The target was a DUF4625 domain-containing protein from Hymenobacter.

Target sequence: MKNPLLFLSLMLSCVACQKDDDASPKGVTIRVRNASPYAFESVLVNTNDGEQTYGALAMGQSTTYKSFTSAYRYAYVKVVTNGQTVEWQPIDYVGEKKLEDGKYTYVLNIEDLANRRISLQLEKN

Starting minibinder: SLSEIWKFVRELAKQYQEQGGDEETWKERAKEFLDRIRELLEENGYELIDEEISEDGLDAKLIYRKNNRQITVYQEGRWIQLSSLEVQ

Here is the predicted structure of the unmutated complex.
Amino acid sequence: MKNPLLFLSLMLSCVACQKDDDASPKGVTIRVRNASPYAFESVLVNTNDGEQTYGALAMGQSTTYKSFTSAYRYAYVKVVTNGQTVEWQPIDYVGEKKLEDGKYTYVLNIEDLANRRISLQLEKN
Amino acid sequence: SLSEIWKFVRELAKQYQEQGGDEETWKERAKEFLDRIRELLEENGYELIDEEISEDGLDAKLIYRKNNRQITVYQEGRWIQLSSLEVQ
Repeated sequence: MKNPLLFLSLMLSCVACQKDDDASPKGVTIRVRNASPYAFESVLVNTNDGEQTYGALAMGQSTTYKSFTSAYRYAYVKVVTNGQTVEWQPIDYVGEKKLEDGKYTYVLNIEDLANRRISLQLEKN
Repeated sequence: SLSEIWKFVRELAKQYQEQGGDEETWKERAKEFLDRIRELLEENGYELIDEEISEDGLDAKLIYRKNNRQITVYQEGRWIQLSSLEVQ
């Protein structure tokens, strides 16, 4: 015996349990992981719709997450390492869509400070 | 000034991100960028101190210097990066 009123009440309860409080948060949260052979004294990331500064970051470590209104697979980065300031802007001539809301890691590698080659890899978390 | 160079590069990056990509147009963008960034750096007093450019002009490494600052333009196909570093 199925009570349609009771079944409807259970569906409403399931909808209430799935209310927006449990939904994925709006926006993009990003942390930085240092994959470089250098310790970072500081890291600044700018995604054009947000800017965050992270503190010191040892080799192989990751920061806490910080929020951005929006972001892409790559961003402007400014790093202080060994007392030197490195600014870096990658460009993909093809471009790309904004990241979906969620958590991400920018894996940053200043591969060779003397040759100024830097790479950034995106990990979805 | 250095800030003028960074403004150009960052606005261009934003433009390409917002417009989306077209694999048929990236070579034109790569050549246009190299022409424009050379002009901008030279207008701002930077001197070219090292240059490696592929035969088709789509892979490049340019190093410019002004006083104790170096700016590197590194282009590998559709990927480019511009970086600056203070040299001792």

All structures and binding effects here are model predictions, so experiments might show something different.

With A13Q and E86K, the binder was predicted to hold the target less firmly than the starting design. In helix 1, Q13 touched target Q89 and I91 just as alanine had, while K86 in strand 4 lost a backbone hydrogen bond to target Q84. Either edit could have been responsible, and the starting design remained the current lead.

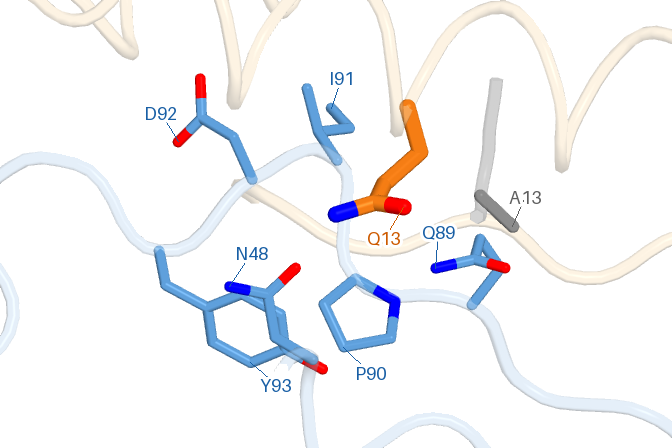
A13Q near target Q89 and I91, with the old binder laid onto the new pose, the old side chain gray, the new one orange and target residues blue. These views use one predicted model apiece and draw its polar contacts as dashes; some don't hold up in repeat predictions, and the text doesn't count them.

All told, the R10F/L85D mutant was modelled to bind more weakly. Binder R10 in helix 1 had rested against target Y76, and L85 in strand 4 against target L113. Their replacements only grazed the target, so lost packing was a plausible cause.

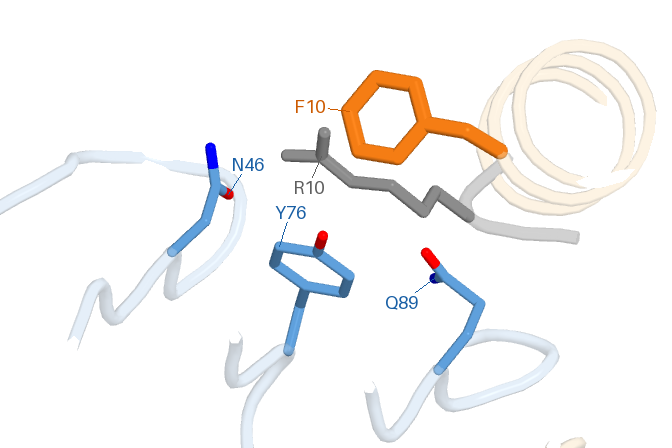
R10F with target N46, Y76 and Q89.

Predicted binding after Q81S remained comparable. This strand 4 serine kept glutamine's hydrogen bond and packing with target W88 but dropped its bond to the backbone of target I118, suggesting that bond was dispensable. The edit was not kept.

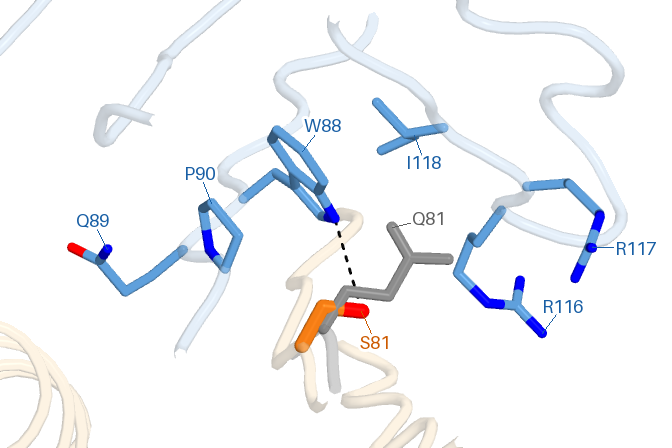
Q81S with target W88, P90 and I118.

The Q17V/E76W mutant's computed engagement with the target faded sharply. In helix 1, Q17 had hydrogen-bonded to target N48 and touched target Y72, while E76 in strand 3 had formed a salt bridge with target R117. Neither new side chain could reproduce those polar links, but the mutant had no reliable pose from which to read the cause.

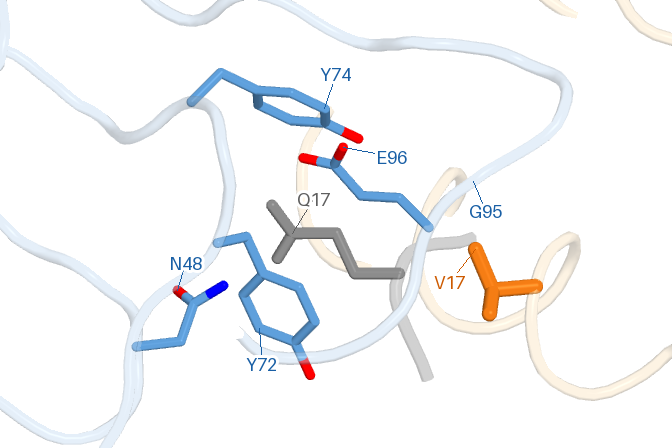
Q17V laid onto the earlier design's pose, near target N48 and Y72.

Next came Y74D and S83E, and the binder was expected to bind far less readily. Binder position 74, in strand 3, lost its contact with target R117. In strand 4, E83 traded serine's packing against target W88 for a salt bridge with target R116. The new charge pair apparently could not make up for the lost packing, which included binder I80 against target I91.

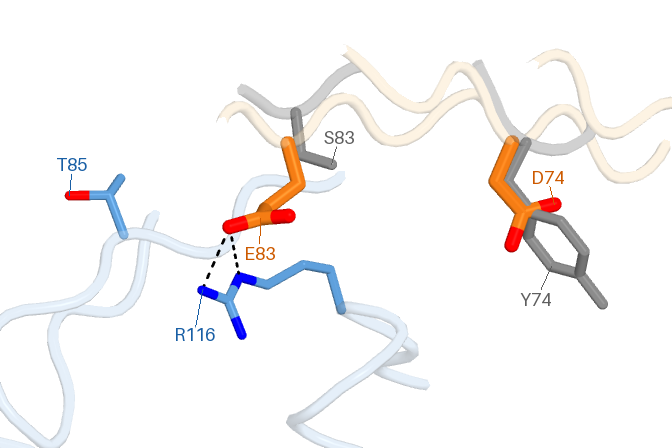
S83E and Y74D near target T85 and R116, with the old binder laid onto the new pose.

With G21S and Q81N, the modelled binder held the target far less firmly. The binder's loop at position 21 lost its backbone hydrogen bond with target V94. Binder N81, one carbon shorter than glutamine, left target W88 and I118 to bond with the backbone of target E87. Both changes may have contributed.

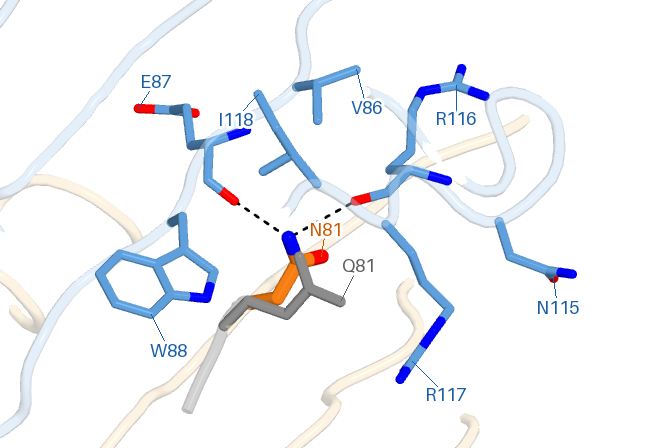
Q81N near target E87, W88 and I118, with the old binder laid onto the new pose.

Overall, the W6L/Q19A mutant was predicted to bind more weakly. In helix 1, W6 had contacted target Y76, E87, W88 and Q89, and hydrogen-bonded to that glutamate. The smaller leucine reached only target E87. Binder position 19 made no lasting contact either way, so losing the broad indole ring was the likelier cause.

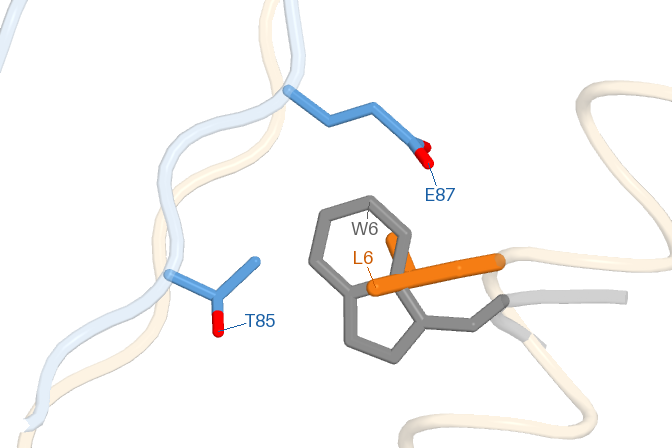
W6L near target T85 and E87, with the old binder laid onto the new pose.

Computed binding after K14F and G21S stayed about the same. In helix 1, F14 lay against target N48 as lysine had. This time binder S21 kept the backbone bond with target V94, suggesting that serine alone did not explain the earlier drop with Q81N. Neither edit was carried forward.

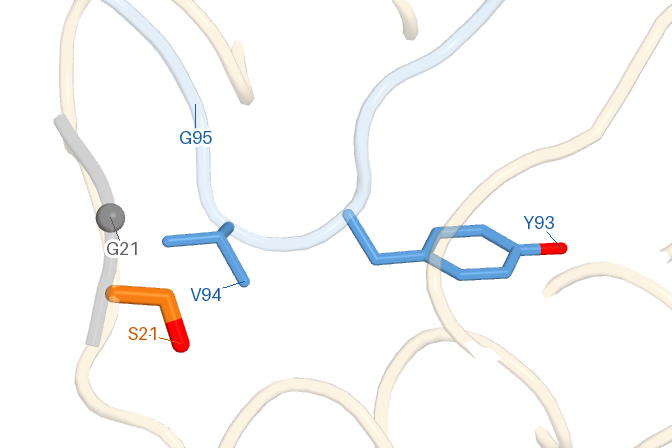
G21S with target Y93, V94 and G95.

The G21L mutant's predicted engagement with the target faded. Leucine only brushed target V94, and the backbone bond was gone. The binder's loop probably accommodated glycine, and sometimes serine, more easily than a bulky side chain.

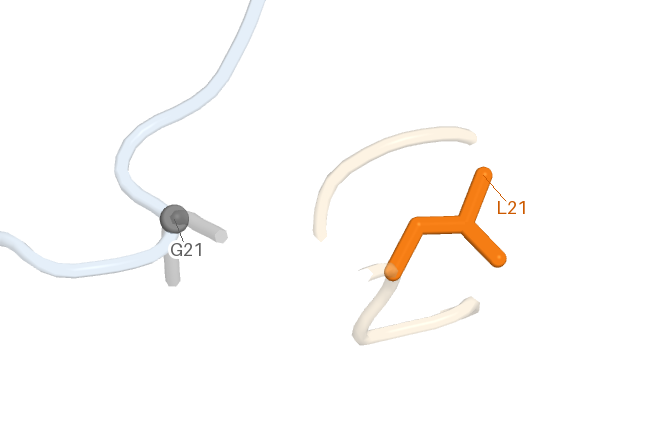
G21L, with the old binder laid onto the new pose and no target residue close enough to draw.

Given R10K and A13I, the binder was expected to bind less readily. Binder K10 gained a hydrogen bond to target Y76 and a salt bridge with target E87, while binder I13 kept target I91 but lost target Q89. Binder R78 also lost its salt bridge with target D92. These mixed changes offered no clear explanation, and the starting design was still the current lead.

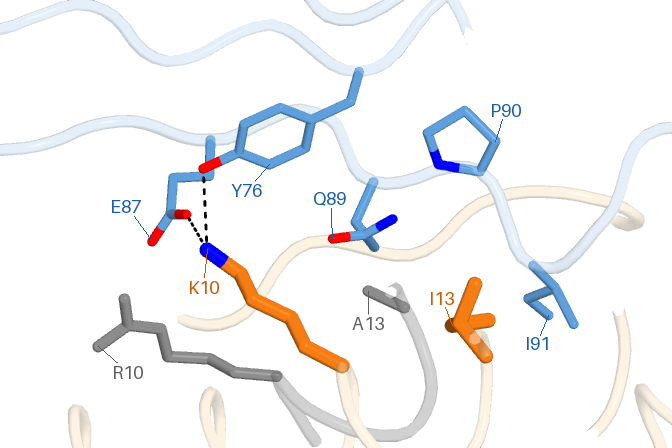
R10K and A13I near target Y76, E87, Q89 and I91, with the old binder laid onto the new pose.

With Q70E and Y74F, both in strand 3, the binder was predicted to hold the target more firmly. Binder position 70 had no stable contact before or after, and F74 merely grazed target R116 where tyrosine had leaned on target R117. The contacts did not explain the gain, though an added negative charge may have suited this arginine-bearing patch. This mutant became the current lead.

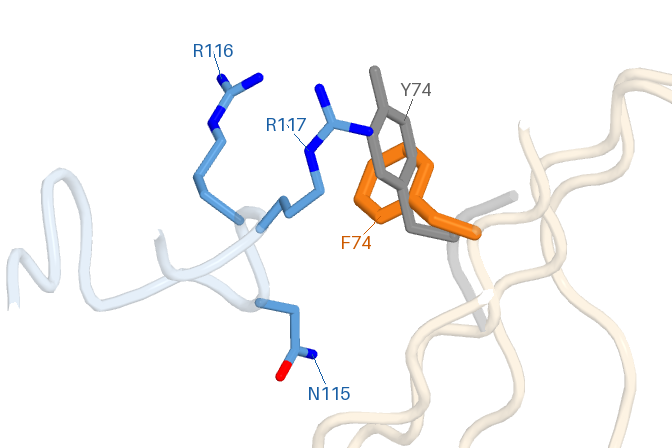
Binder Y74F with target N115, R116 and R117.

All told, the W79R mutant bound more strongly than the current lead in the model. In strand 4, tryptophan had packed against target Y74 and D92, whereas arginine hydrogen-bonded to target Y74. Nearby, binder S83 gained packing against target W88, and binder Q81 against target P90. These gains apparently outweighed having the like charge of target R73 close by, and the edit was kept.

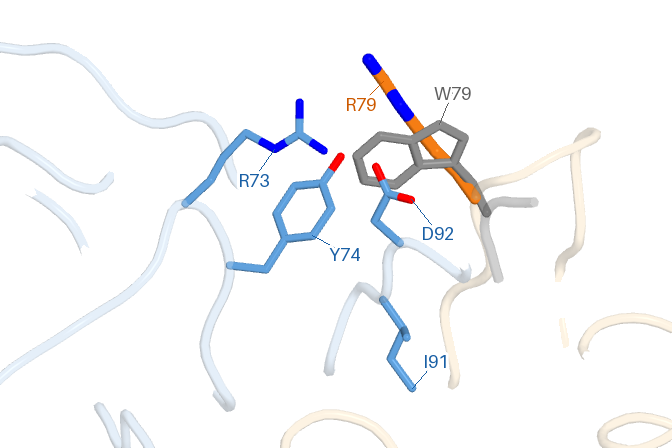
W79R with target R73, Y74 and D92.

Predicted binding after R78K and L85E deteriorated badly. The binder's loop residue K78 kept the backbone bond with target Y93 but lost arginine's salt bridge with target D92, despite carrying the same charge. Binder E85 gave up target L113 for a salt bridge with target R116. As with L85D, an acid had displaced a hydrophobic contact, although neither edit was tested alone.

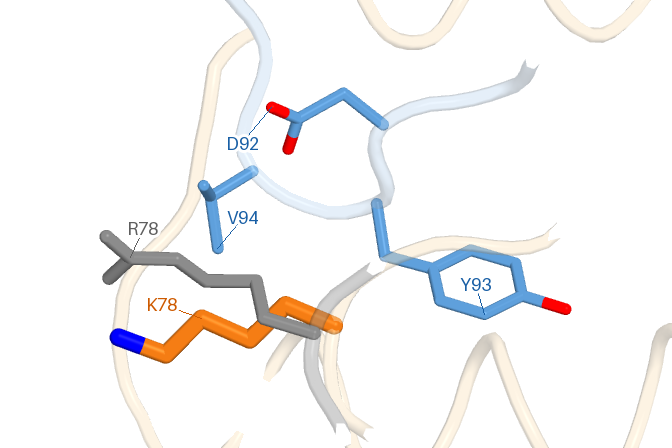
R78K with target D92, Y93 and V94.

The F33M mutant's modelled engagement fell steeply. In helix 2, methionine still touched target Y93 and even reached target I91, but binder W26 lost its contact with that tyrosine, and binder R78 its salt bridge with target D92. The rigid phenyl ring may have organized this region in a way a flexible chain could not.

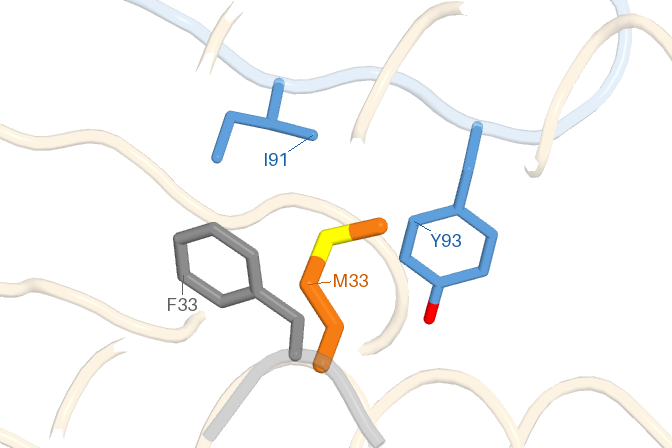
F33M with target I91 and Y93.

Then came A13I and E47K, and the binder was predicted to bind more readily. Binder I13 packed against target Q89 and I91, where the current lead's alanine reached only the latter. Position 47, in the binder's strand 1, had no persistent contact either way. Fuller packing may have helped, but A13I had also appeared in a weaker mutant with R10K, so the background or E47K could have mattered. Both edits joined the current lead.

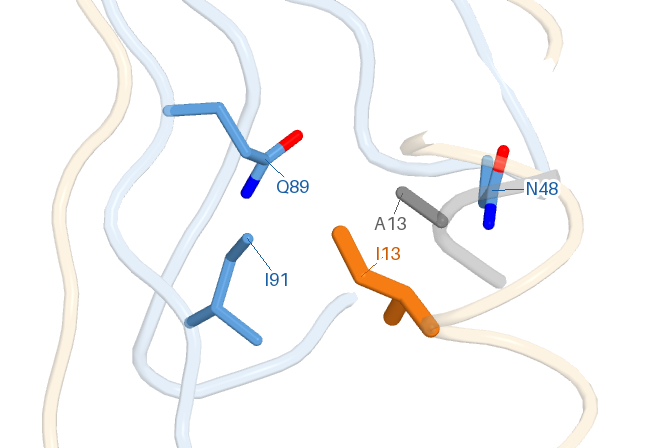
A13I with target N48, Q89 and I91.

With K61R and F74Y, the binder was computed to hold the target about as firmly. Position 61 in strand 2 went from having no regular contact to placing a positive charge near target R116. Neither ring at binder position 74 made a steady contact, consistent with the hydroxyl mattering little. The current lead was unchanged.

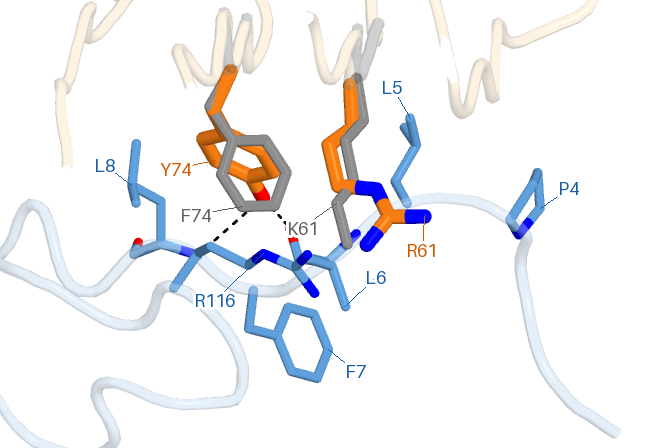
F74Y and K61R with target R116 and the target's P4 to L8 stretch.

The best design carried A13I, E47K, Q70E, Y74F and W79R. It had a confidently modelled interface and was predicted to bind far better than the start.

Final sequence: SLSEIWKFVRELIKQYQEQGGDEETWKERAKEFLDRIRELLEENGYKLIDEEISEDGLDAKLIYRKNNREITVFQEGRRIQLSSLEVQ

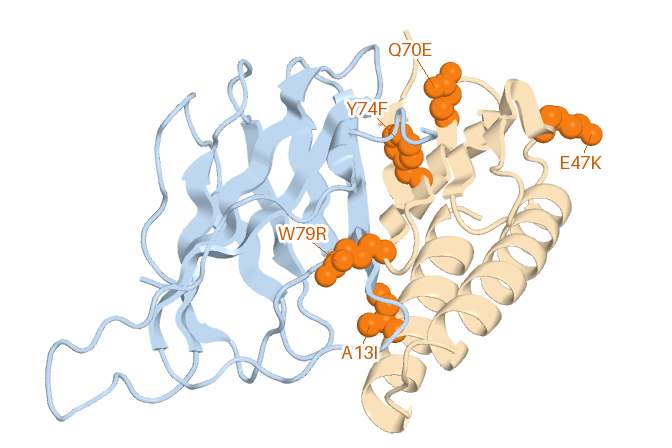
The whole final complex, with the target pale blue, the binder pale orange and side chains that differ from the start as orange spheres.

The predictions favored a binder that paired a strand with the target, using the backbones of I80, L82 and S84 against target I91, Q89 and E87. Target Y93 was surrounded by binder Y16, R29, A30, F33, Q75 and I80. The preferred binder side chains were large aromatics at 6 and 33, arginine at 78 to reach target D92, arginine at 79 to bond with target Y74, and leucine at 85 against target L113. Isoleucine at 13 and glutamate at 70, which paired with target R116 in the final model, also fitted, though the evidence at 13, 70, 78 and 85 came only from paired edits.

The predictions argued against bulk at binder position 21 and methionine at 33. With less certainty, they also disfavored acids at 74, 83 or 85 and hydrophobic replacements for binder Q17 and E76. Mutants that traded packing on target W88 or L113 for a salt bridge with target R116 were predicted to bind much more weakly.